Substitutions in a minibinder against a Chloroflexi recombinase domain protein

The target was the resolvase/invertase-type recombinase catalytic domain-containing protein from Chloroflexi bacterium ADurb.Bin360.

Target sequence: MDELNLTGKRIAFYTRSRDLEPDFGRAMQEDGCADFVTRHGGSITQRFADVKVSGEYPHAFPGLTALEQACIAGEVDYIVVYSSDRIMRNRAQWSHLHAILDTGVEILFATENLVLQRSPETA

Starting minibinder sequence: RRSIKERLARLIKDPSEVENMTEDDFDEVKEILRDSYSKGEDFDAAFDFLRDKFGMSDRTARLIVYFLAVPLFSPGYRIRPVQ

Co-folded model of the target and the binder:
């Protein structure tokens, strides 16, 4: 049974905001993620963020890079994001995603009620 | 073994949103995703395809896009509902 229990887990919130007022987008995303995590017995313990510059394809994600480093260091059990398109929208993010998933960290999608994890069928 | 529709049914609250999709439609989404990925672009074109052709809700479109994208770009991982 796949019941999620986040009690005592180290949970990293990641957000990617767009536009000129990133604090409003971040606050809404954080509130949604915190509510999700609390419903499953946990609390957010670390926070990472990126802001998309208007009119550019992003070339770097320093917040996601820092999150990746925390995962490699063994400091994170779960990542929580507001929705799937915050962390999986393009190839640059997908490169970070691969490095993160290789550490065994699982990624929770609060508004979609989904988890990204290693497939037991391929083990 | 299982069709894409059958596997998606475990993720989608209302399977009627995908009832009219064919395997050719899912293959088209995969091709759009591969193209966007190869160019380093966001996946907007795949979302546009689903919304334009099927009038699909944003939530269901996200489920389809990322359900297809994960095995294409991250083999060995899966996306599934939280209990």
């Amino acid at each position: 049974m796949d019941e999620l229990n986040l009690t005592g887990k180290r949970i990293a919130f990641y957000t990617r905001s767009r536009d000129l007022e990133p604090d409003f987008g971040r606050a809404m995303q954080e509130d949604g993620c915190a509510d999700f995590v609390t419903r499953h017995g946990g609390s957010i313990t670390q926070r990472f963020a990126d802001v998309k510059v208007s009119g550019e394809y992003p070339h770097a994600f320093p917040g996601l890079t820092a999150l990746e480093q925390a995962c490699i260091a063994g400091e994170v059990d779960y990542i929580v994001v507001y929705s799937s398109d915050r962390i999986m929208r393009n190839r640059a993010q997908w490169s970070h995603l691969h490095a993160i998933l290789d550490t065994g960290v699982e990624i929770l999608f609060a508004t979609e009620n989904l988890v990204l994890q290693r497939s037991p069928e391929t083990a | 073994r299982r069709s894409i529709k059958e596997r998606l049914a475990r993720l989608i609250k209302d399977p009627s949103e995908v009832e009219n999709m064919t395997e050719d439609d899912f293959d088209e989404v995969k091709e759009i995703l591969r193209d966007s990925y190869s160019k380093g672009e966001d996946f907007d074109a795949a979302f546009d395809f689903l919304r334009d052709k099927f009038g699909m809700s944003d939530r269901t479109a996200r489920l389809i896009v990322y359900f297809l994208a994960v095995p294409l770009f991250s083999p060995g991982y899966r996306i599934r509902p939280v209990q």

All structures and changes in binding described here were predicted by computation, and none was measured in an experiment.

The first trial changed binder Val70 to Ala, and predicted affinity decreased. From the binder's fifth helix, the valine had rested against target Trp94 and Leu116, whereas alanine only grazed the tryptophan. Binder Tyr37 and Tyr66 also lost their packing against that ring. Removing the valine's methyl groups probably left a hydrophobic patch underfilled, and the substitution was dropped.

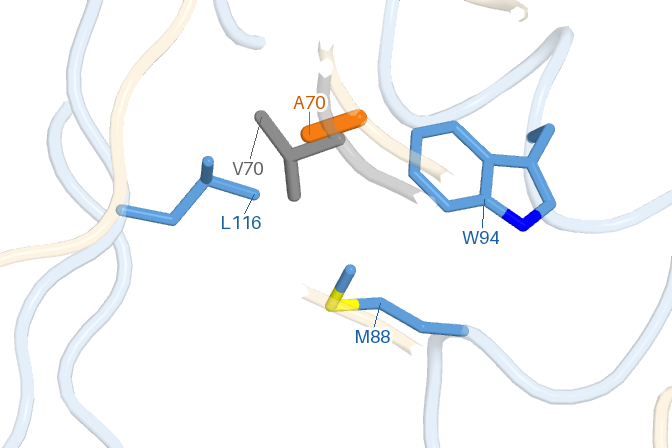
Binder Val70 to Ala, with the old side chain in gray, the new one in orange and target Met88, Trp94 and Leu116 in blue. Only one of the repeated predictions is pictured each time, with dashes for its possible hydrogen bonds; the discussion ignores those that don't recur across predictions.

With binder Val82 to Leu in the second trial, predicted binding was essentially unchanged. This valine, in the C-terminal loop, lay among target Leu4, Phe36, Leu114 and Val115 and hydrogen-bonded through its backbone to target Asn113. Leucine preserved all of this and also reached target Leu108. The site apparently had room for a larger aliphatic group without rewarding it, so valine stayed.

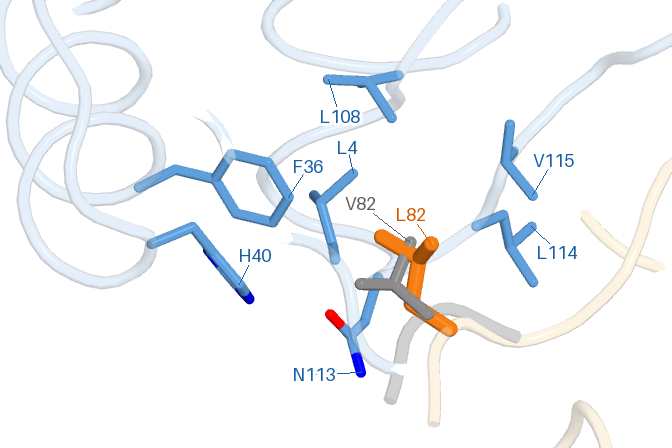
Binder Val82 to Leu among target Leu4, Phe36, Leu108, Asn113, Leu114 and Val115.

The third trial, binder Phe43 to Tyr, scored below the starting design. The phenylalanine, in a loop, had lain against target Arg89 and Trp94 and made a main-chain hydrogen bond with Arg89. Tyrosine retained only the tryptophan contact, and the salt bridges from binder Asp44 to target Arg89 and from binder Arg62 to target Glu112 disappeared. The added hydroxyl may have shifted the loop and disturbed the charged groups nearby.

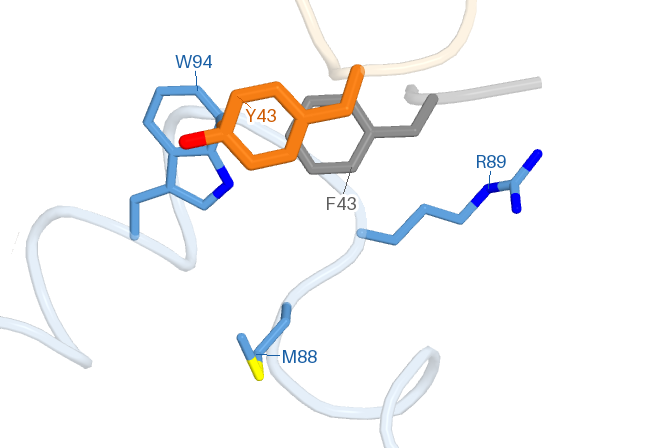
Binder Phe43 to Tyr beside target Met88, Arg89 and Trp94.

In the fourth trial, binder Phe73 to Leu left predicted affinity about the same and was not kept. At the end of the fifth helix, the phenylalanine had leaned on target Trp94 while its backbone hydrogen-bonded to target His98. Leucine gave up that bond but still covered the tryptophan, suggesting that the contact did not need an aromatic partner.

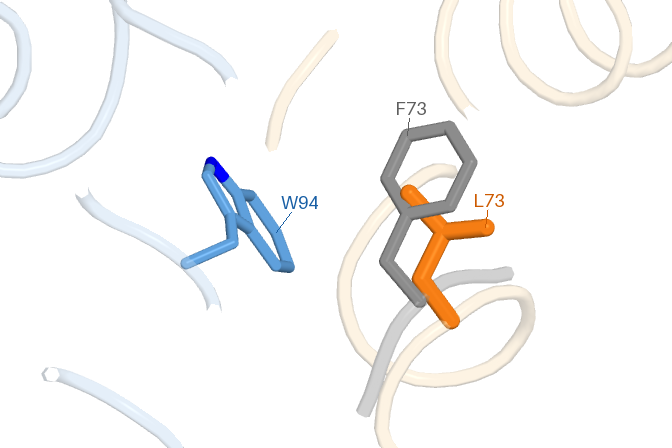
Binder Phe73 to Leu next to target Trp94.

The fifth trial took binder Ile79 to Gly, and predicted binding was reduced. The isoleucine belonged to the binder strand that paired with a target strand, and its side chain met target Phe109 and Leu114. Glycine made only glancing contact with target Val115 and Leu116. Lost hydrophobic burial and a more flexible strand could both have contributed, and isoleucine was retained.

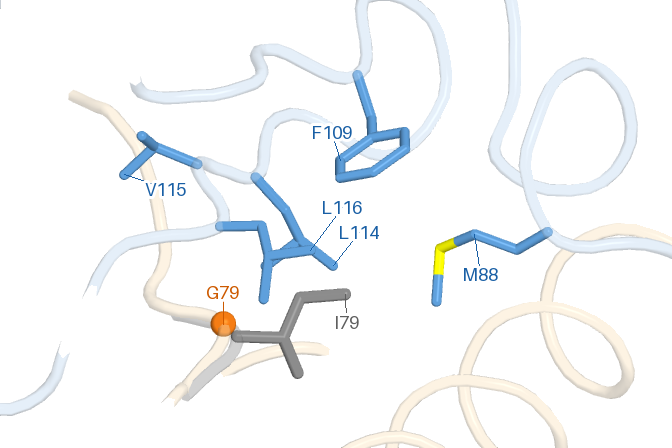
Binder Ile79 to Gly with target Phe109, Leu114, Val115 and Leu116.

Binder Tyr77 to Ile, the sixth trial, scored level with the starting design and was set aside. On the same binder strand, the tyrosine had contacted target Leu101, Gln117 and Arg118, with hydrogen bonds to Asp102 and the backbone of Leu101. Isoleucine instead settled against target His98, Leu101 and Leu116. Either the hydrogen bonds were worth little or the new packing made up for them.

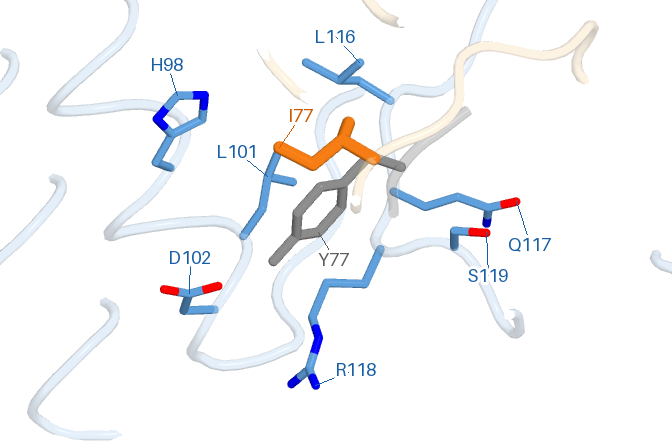
Binder Tyr77 to Ile amid target His98, Leu101, Asp102, Leu116, Gln117 and Arg118.

The seventh trial changed binder Phe43 to Trp, with no appreciable change in predicted affinity. Tryptophan stayed against both target Arg89 and Trp94, and exchanged the main-chain bond with Arg89 for a hydrogen bond to the backbone of target Met88. Since this larger ring was tolerated, size alone was unlikely to explain the tyrosine result. Phenylalanine remained in place.

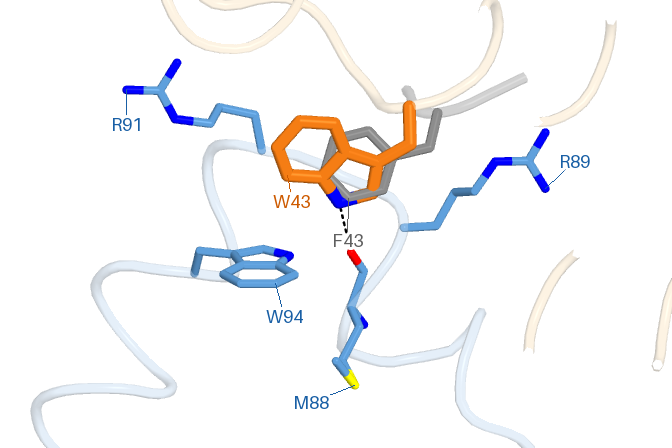
Binder Phe43 to Trp near target Met88, Arg89, Arg91 and Trp94.

For binder Phe73 to Tyr, the eighth trial, predicted affinity was lower. Tyrosine kept both the packing against target Trp94 and the backbone bond to target His98, so its own contacts did not explain the decline. Elsewhere, binder Phe47 came away from target Arg89, and binder Tyr66 and Ser74 lost contacts with the tryptophan. The hydroxyl may have been awkward to accommodate.

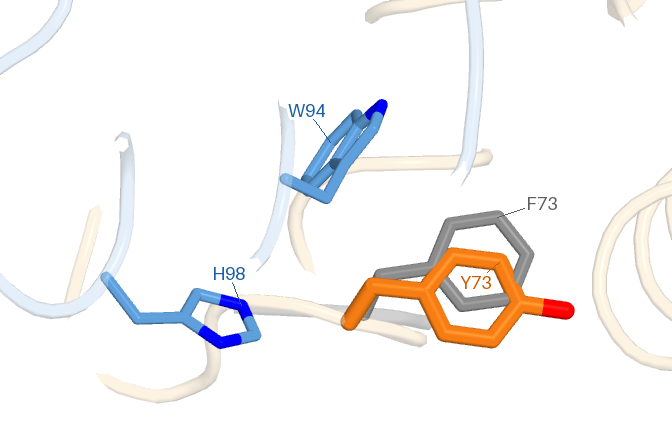
Binder Phe73 to Tyr beside target Trp94 and His98.

In the ninth trial, binder Arg59 to His left predicted binding much as it was. The arginine, on the fifth helix, had only brushed target Thr111 and Glu112. Histidine made closer contact with the glutamate, as did binder Leu63, but this extra packing brought no evident benefit and was not carried forward.

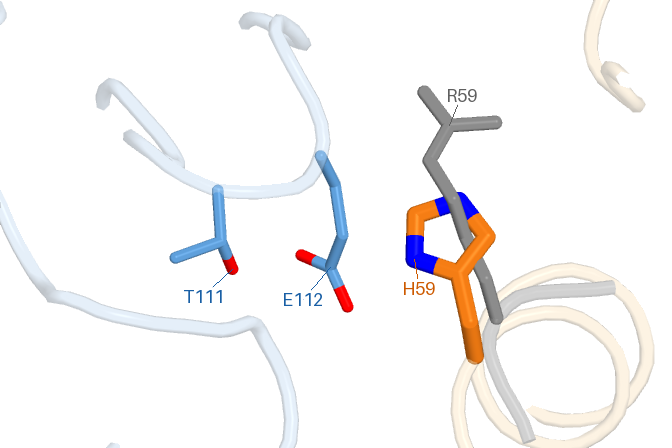
Binder Arg59 to His with target Thr111 and Glu112.

The tenth trial, binder Phe73 to Met, scored about the same as the starting design, which remained the best design so far. Like leucine, methionine lay against target Trp94 without the backbone bond to target His98. Taken together, the variants suggested that this position accepted nonpolar side chains of several shapes more readily than a ring bearing a hydroxyl.

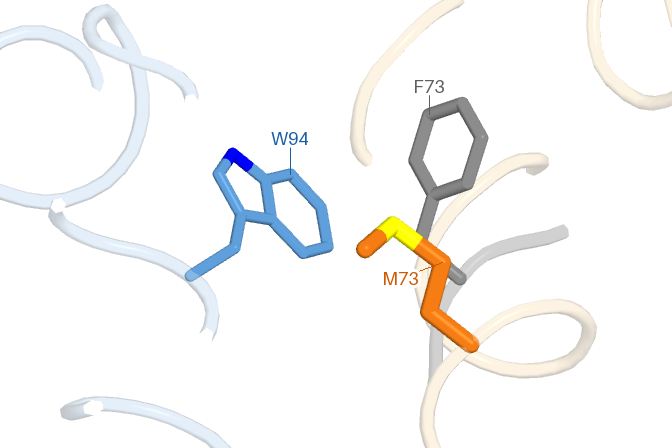
Binder Phe73 to Met alongside target Trp94.

The eleventh trial changed binder Ser38 to Trp, and predicted affinity hardly moved. The serine, on the third helix, was at the edge of contact with target Arg91, and the much larger tryptophan engaged it no further. The added bulk presumably lay outside the interface, and serine was kept.

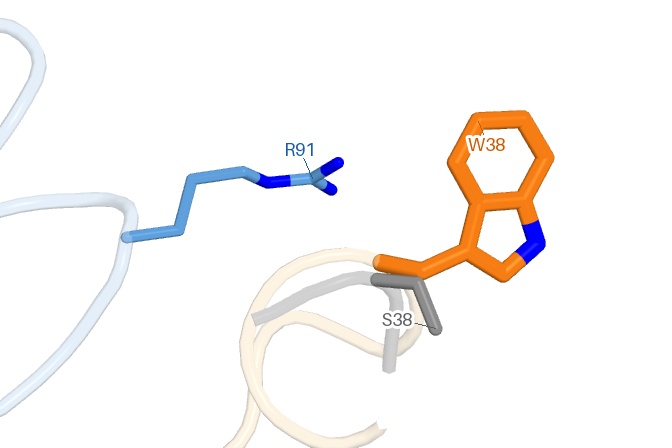
Binder Ser38 to Trp near target Arg91.

With binder Gly40 to Val in the twelfth trial, predicted affinity increased. The loop glycine had scarcely reached target Arg91, whereas valine packed against it, plausibly using the nonpolar stretch of the arginine side chain. Binder Tyr66 also gained a hydrogen bond to the backbone of target Arg89. Binder Tyr66 and Ser74 lost contacts with target Trp94, which therefore seemed dispensable. This became the best design so far, and Val40 was carried forward.

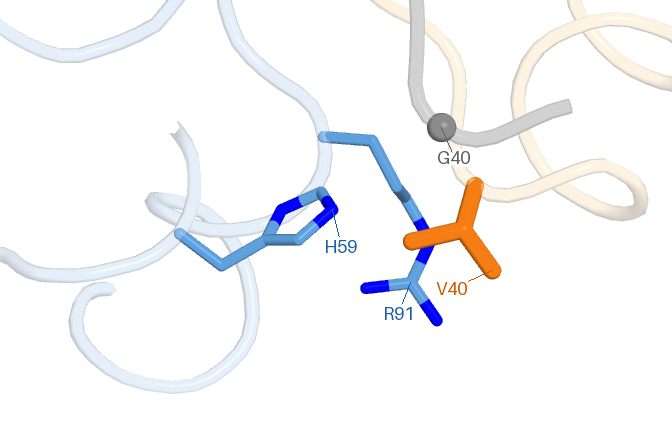
Binder Gly40 to Val with the target's His59 and Arg91.

The thirteenth trial added binder Tyr77 to His, and predicted binding was improved over the Val40 design. Histidine kept the packing against target Leu101, Gln117 and Arg118 but made neither of the tyrosine's hydrogen bonds. An unfavorable approach between binder Asp58 and target Asp85, which had appeared with Val40, went away, as did the bond from binder Ser74 to target His98. A better fit of the smaller ring or relief of that repulsion might have helped, though the contacts did not settle the matter. His77 joined Val40 in the best design so far.

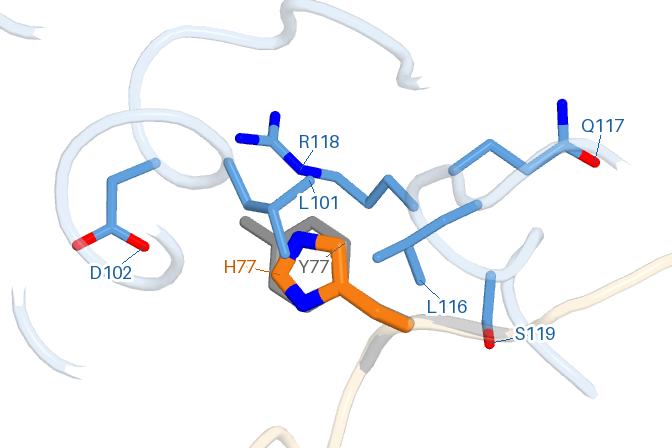
Binder Tyr77 to His among target Leu101, Asp102, Gln117 and Arg118.

Binder Phe47 to Glu, the fourteenth trial, scored far below the best design so far. The ring had extended from the fourth helix to lie against target Arg89, but glutamate found no lasting partner on the target, despite that nearby positive charge. The main-chain bond from binder Phe43 to target Arg89 was lost, along with a hydrogen bond from binder Tyr66 to target Asp85. The phenylalanine probably supported the binder's own packing too, which a carboxylate would do poorly.

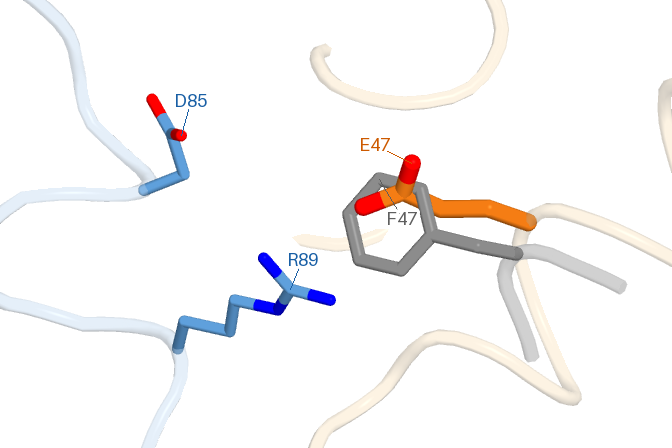
Binder Phe47 to Glu near target Asp85 and Arg89.

The fifteenth trial changed binder Ala69 to Glu, and predicted affinity decreased sharply. The alanine, on the fifth helix, had sat against target Trp94. Glutamate kept that contact and formed a salt bridge with target Arg91, but its surroundings rearranged. Although some new packing appeared, binder Tyr37 left target Trp94, binder Asp42 left target Asn90, and binder Phe43 lost its main-chain bond to target Arg89. Fitting a longer, charged group into this space seemingly cost much more than the salt bridge returned.

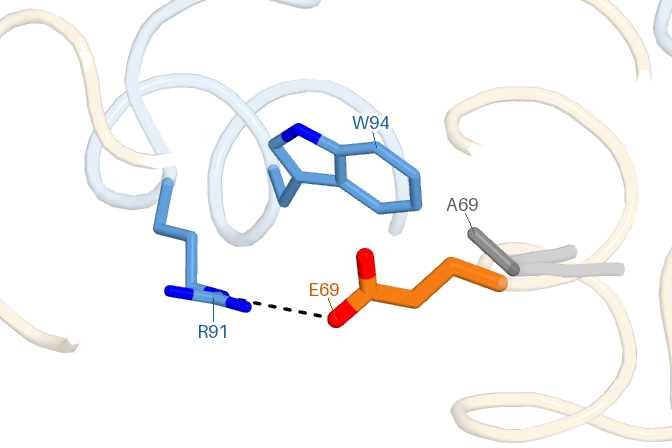
Binder Ala69 to Glu beside target Arg91 and Trp94.

In the sixteenth trial, binder Gln83 to Asn, predicted binding was effectively unchanged. The binder's terminal residue had touched target Met1, and asparagine instead contacted target Glu3 and hydrogen-bonded to the backbone of target Asp2. Chain ends are often mobile, which may be why the exchange mattered little. Glutamine stayed.

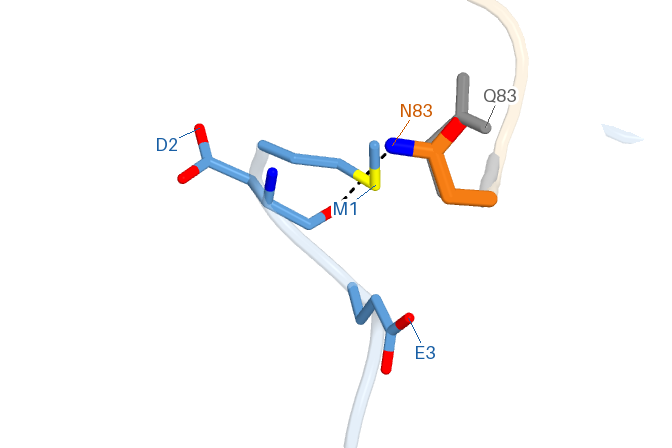
Binder Gln83 to Asn with target Met1, Asp2 and Glu3.

The seventeenth trial took binder Arg59 to Val, and predicted affinity was far lower. The variant could not be placed reliably on the target, so there were no new contacts to interpret, and the arginine's faint contact with target Thr111 and Glu112 offered little explanation. Histidine had been tolerated here in the starting design, arguing against a strict need for charge. One possibility was that valine, being beta-branched, destabilized the fifth helix.

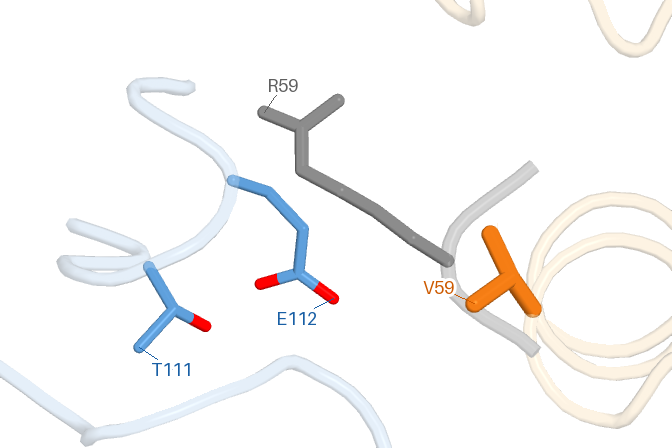
Binder Arg59 to Val near target Thr111 and Glu112.

With binder Arg62 to Asn in the eighteenth trial, predicted binding was reduced. The arginine had reached from the fifth helix to lie against target Asp85 and form a salt bridge with target Glu112. Asparagine only skimmed target Ser84, Asp85 and Arg89, and binder Tyr66 lost its hydrogen bond to that aspartate. A short, neutral side chain apparently lacked the reach and charge to complement this acidic patch.

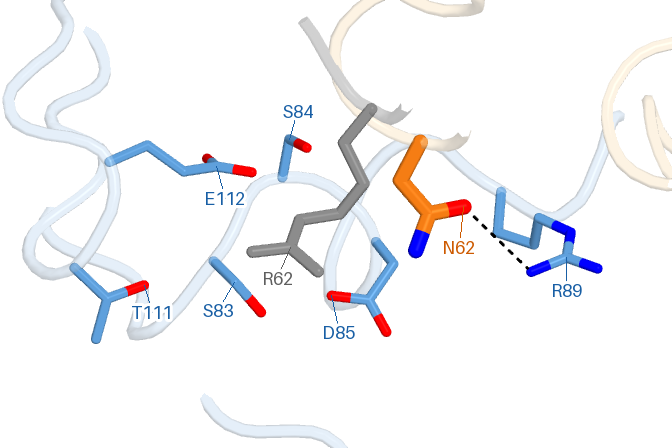
Binder Arg62 to Asn with target Ser84, Asp85, Arg89 and Glu112.

The best design overall carried two substitutions, Gly40 to Val and Tyr77 to His. It scored far above the starting design, and its interface was predicted with confidence.

Final minibinder sequence: RRSIKERLARLIKDPSEVENMTEDDFDEVKEILRDSYSKVEDFDAAFDFLRDKFGMSDRTARLIVYFLAVPLFSPGHRIRPVQ

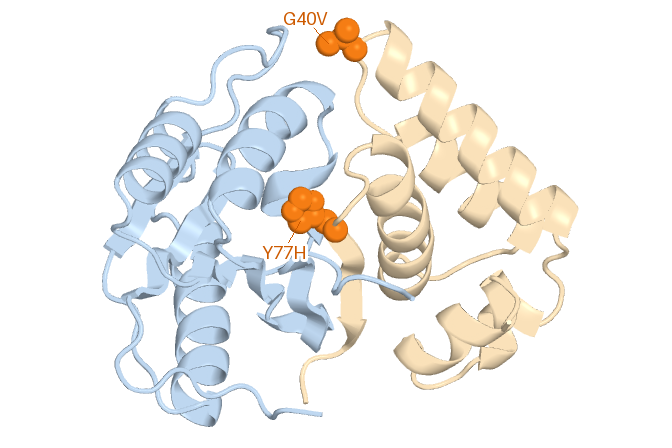
The whole final complex, with the target in pale blue, the binder in pale orange and the side chains of binder Val40 and His77 as orange spheres.

The predictions favored a binder that surrounded target Arg89, Arg91 and Trp94 with largely nonpolar side chains. On the binder, that meant Tyr37, valine at position 40, phenylalanine or tryptophan at 43, Phe47, a small Ala69, Val70, and phenylalanine, leucine or methionine at 73. Binder Tyr66 lay against target Ser84, Met88 and Arg89 and hydrogen-bonded to Asp85. Beside it, a long, positive side chain at binder position 62 suited target Asp85 and Glu112, while binder Asp44, which was never varied, paired with target Arg89.

The other half of the modelled interface rested on main-chain hydrogen bonds from binder Gly76, Arg78, Arg80 and Val82 to target Ser119, Gln117, Val115 and Asn113, respectively. Along this stretch of the binder, the predictions favored histidine at 77, the hydrophobic bulk of isoleucine at 79, and valine or leucine at 82.

The predictions argued against trimming binder Val70, Ile79 or Arg62, placing tyrosine at 43 or 73, or putting valine at 59. They were also strongly against glutamate at 47 or 69, where a nearby target arginine was not enough to justify replacing a nonpolar side chain with an acid.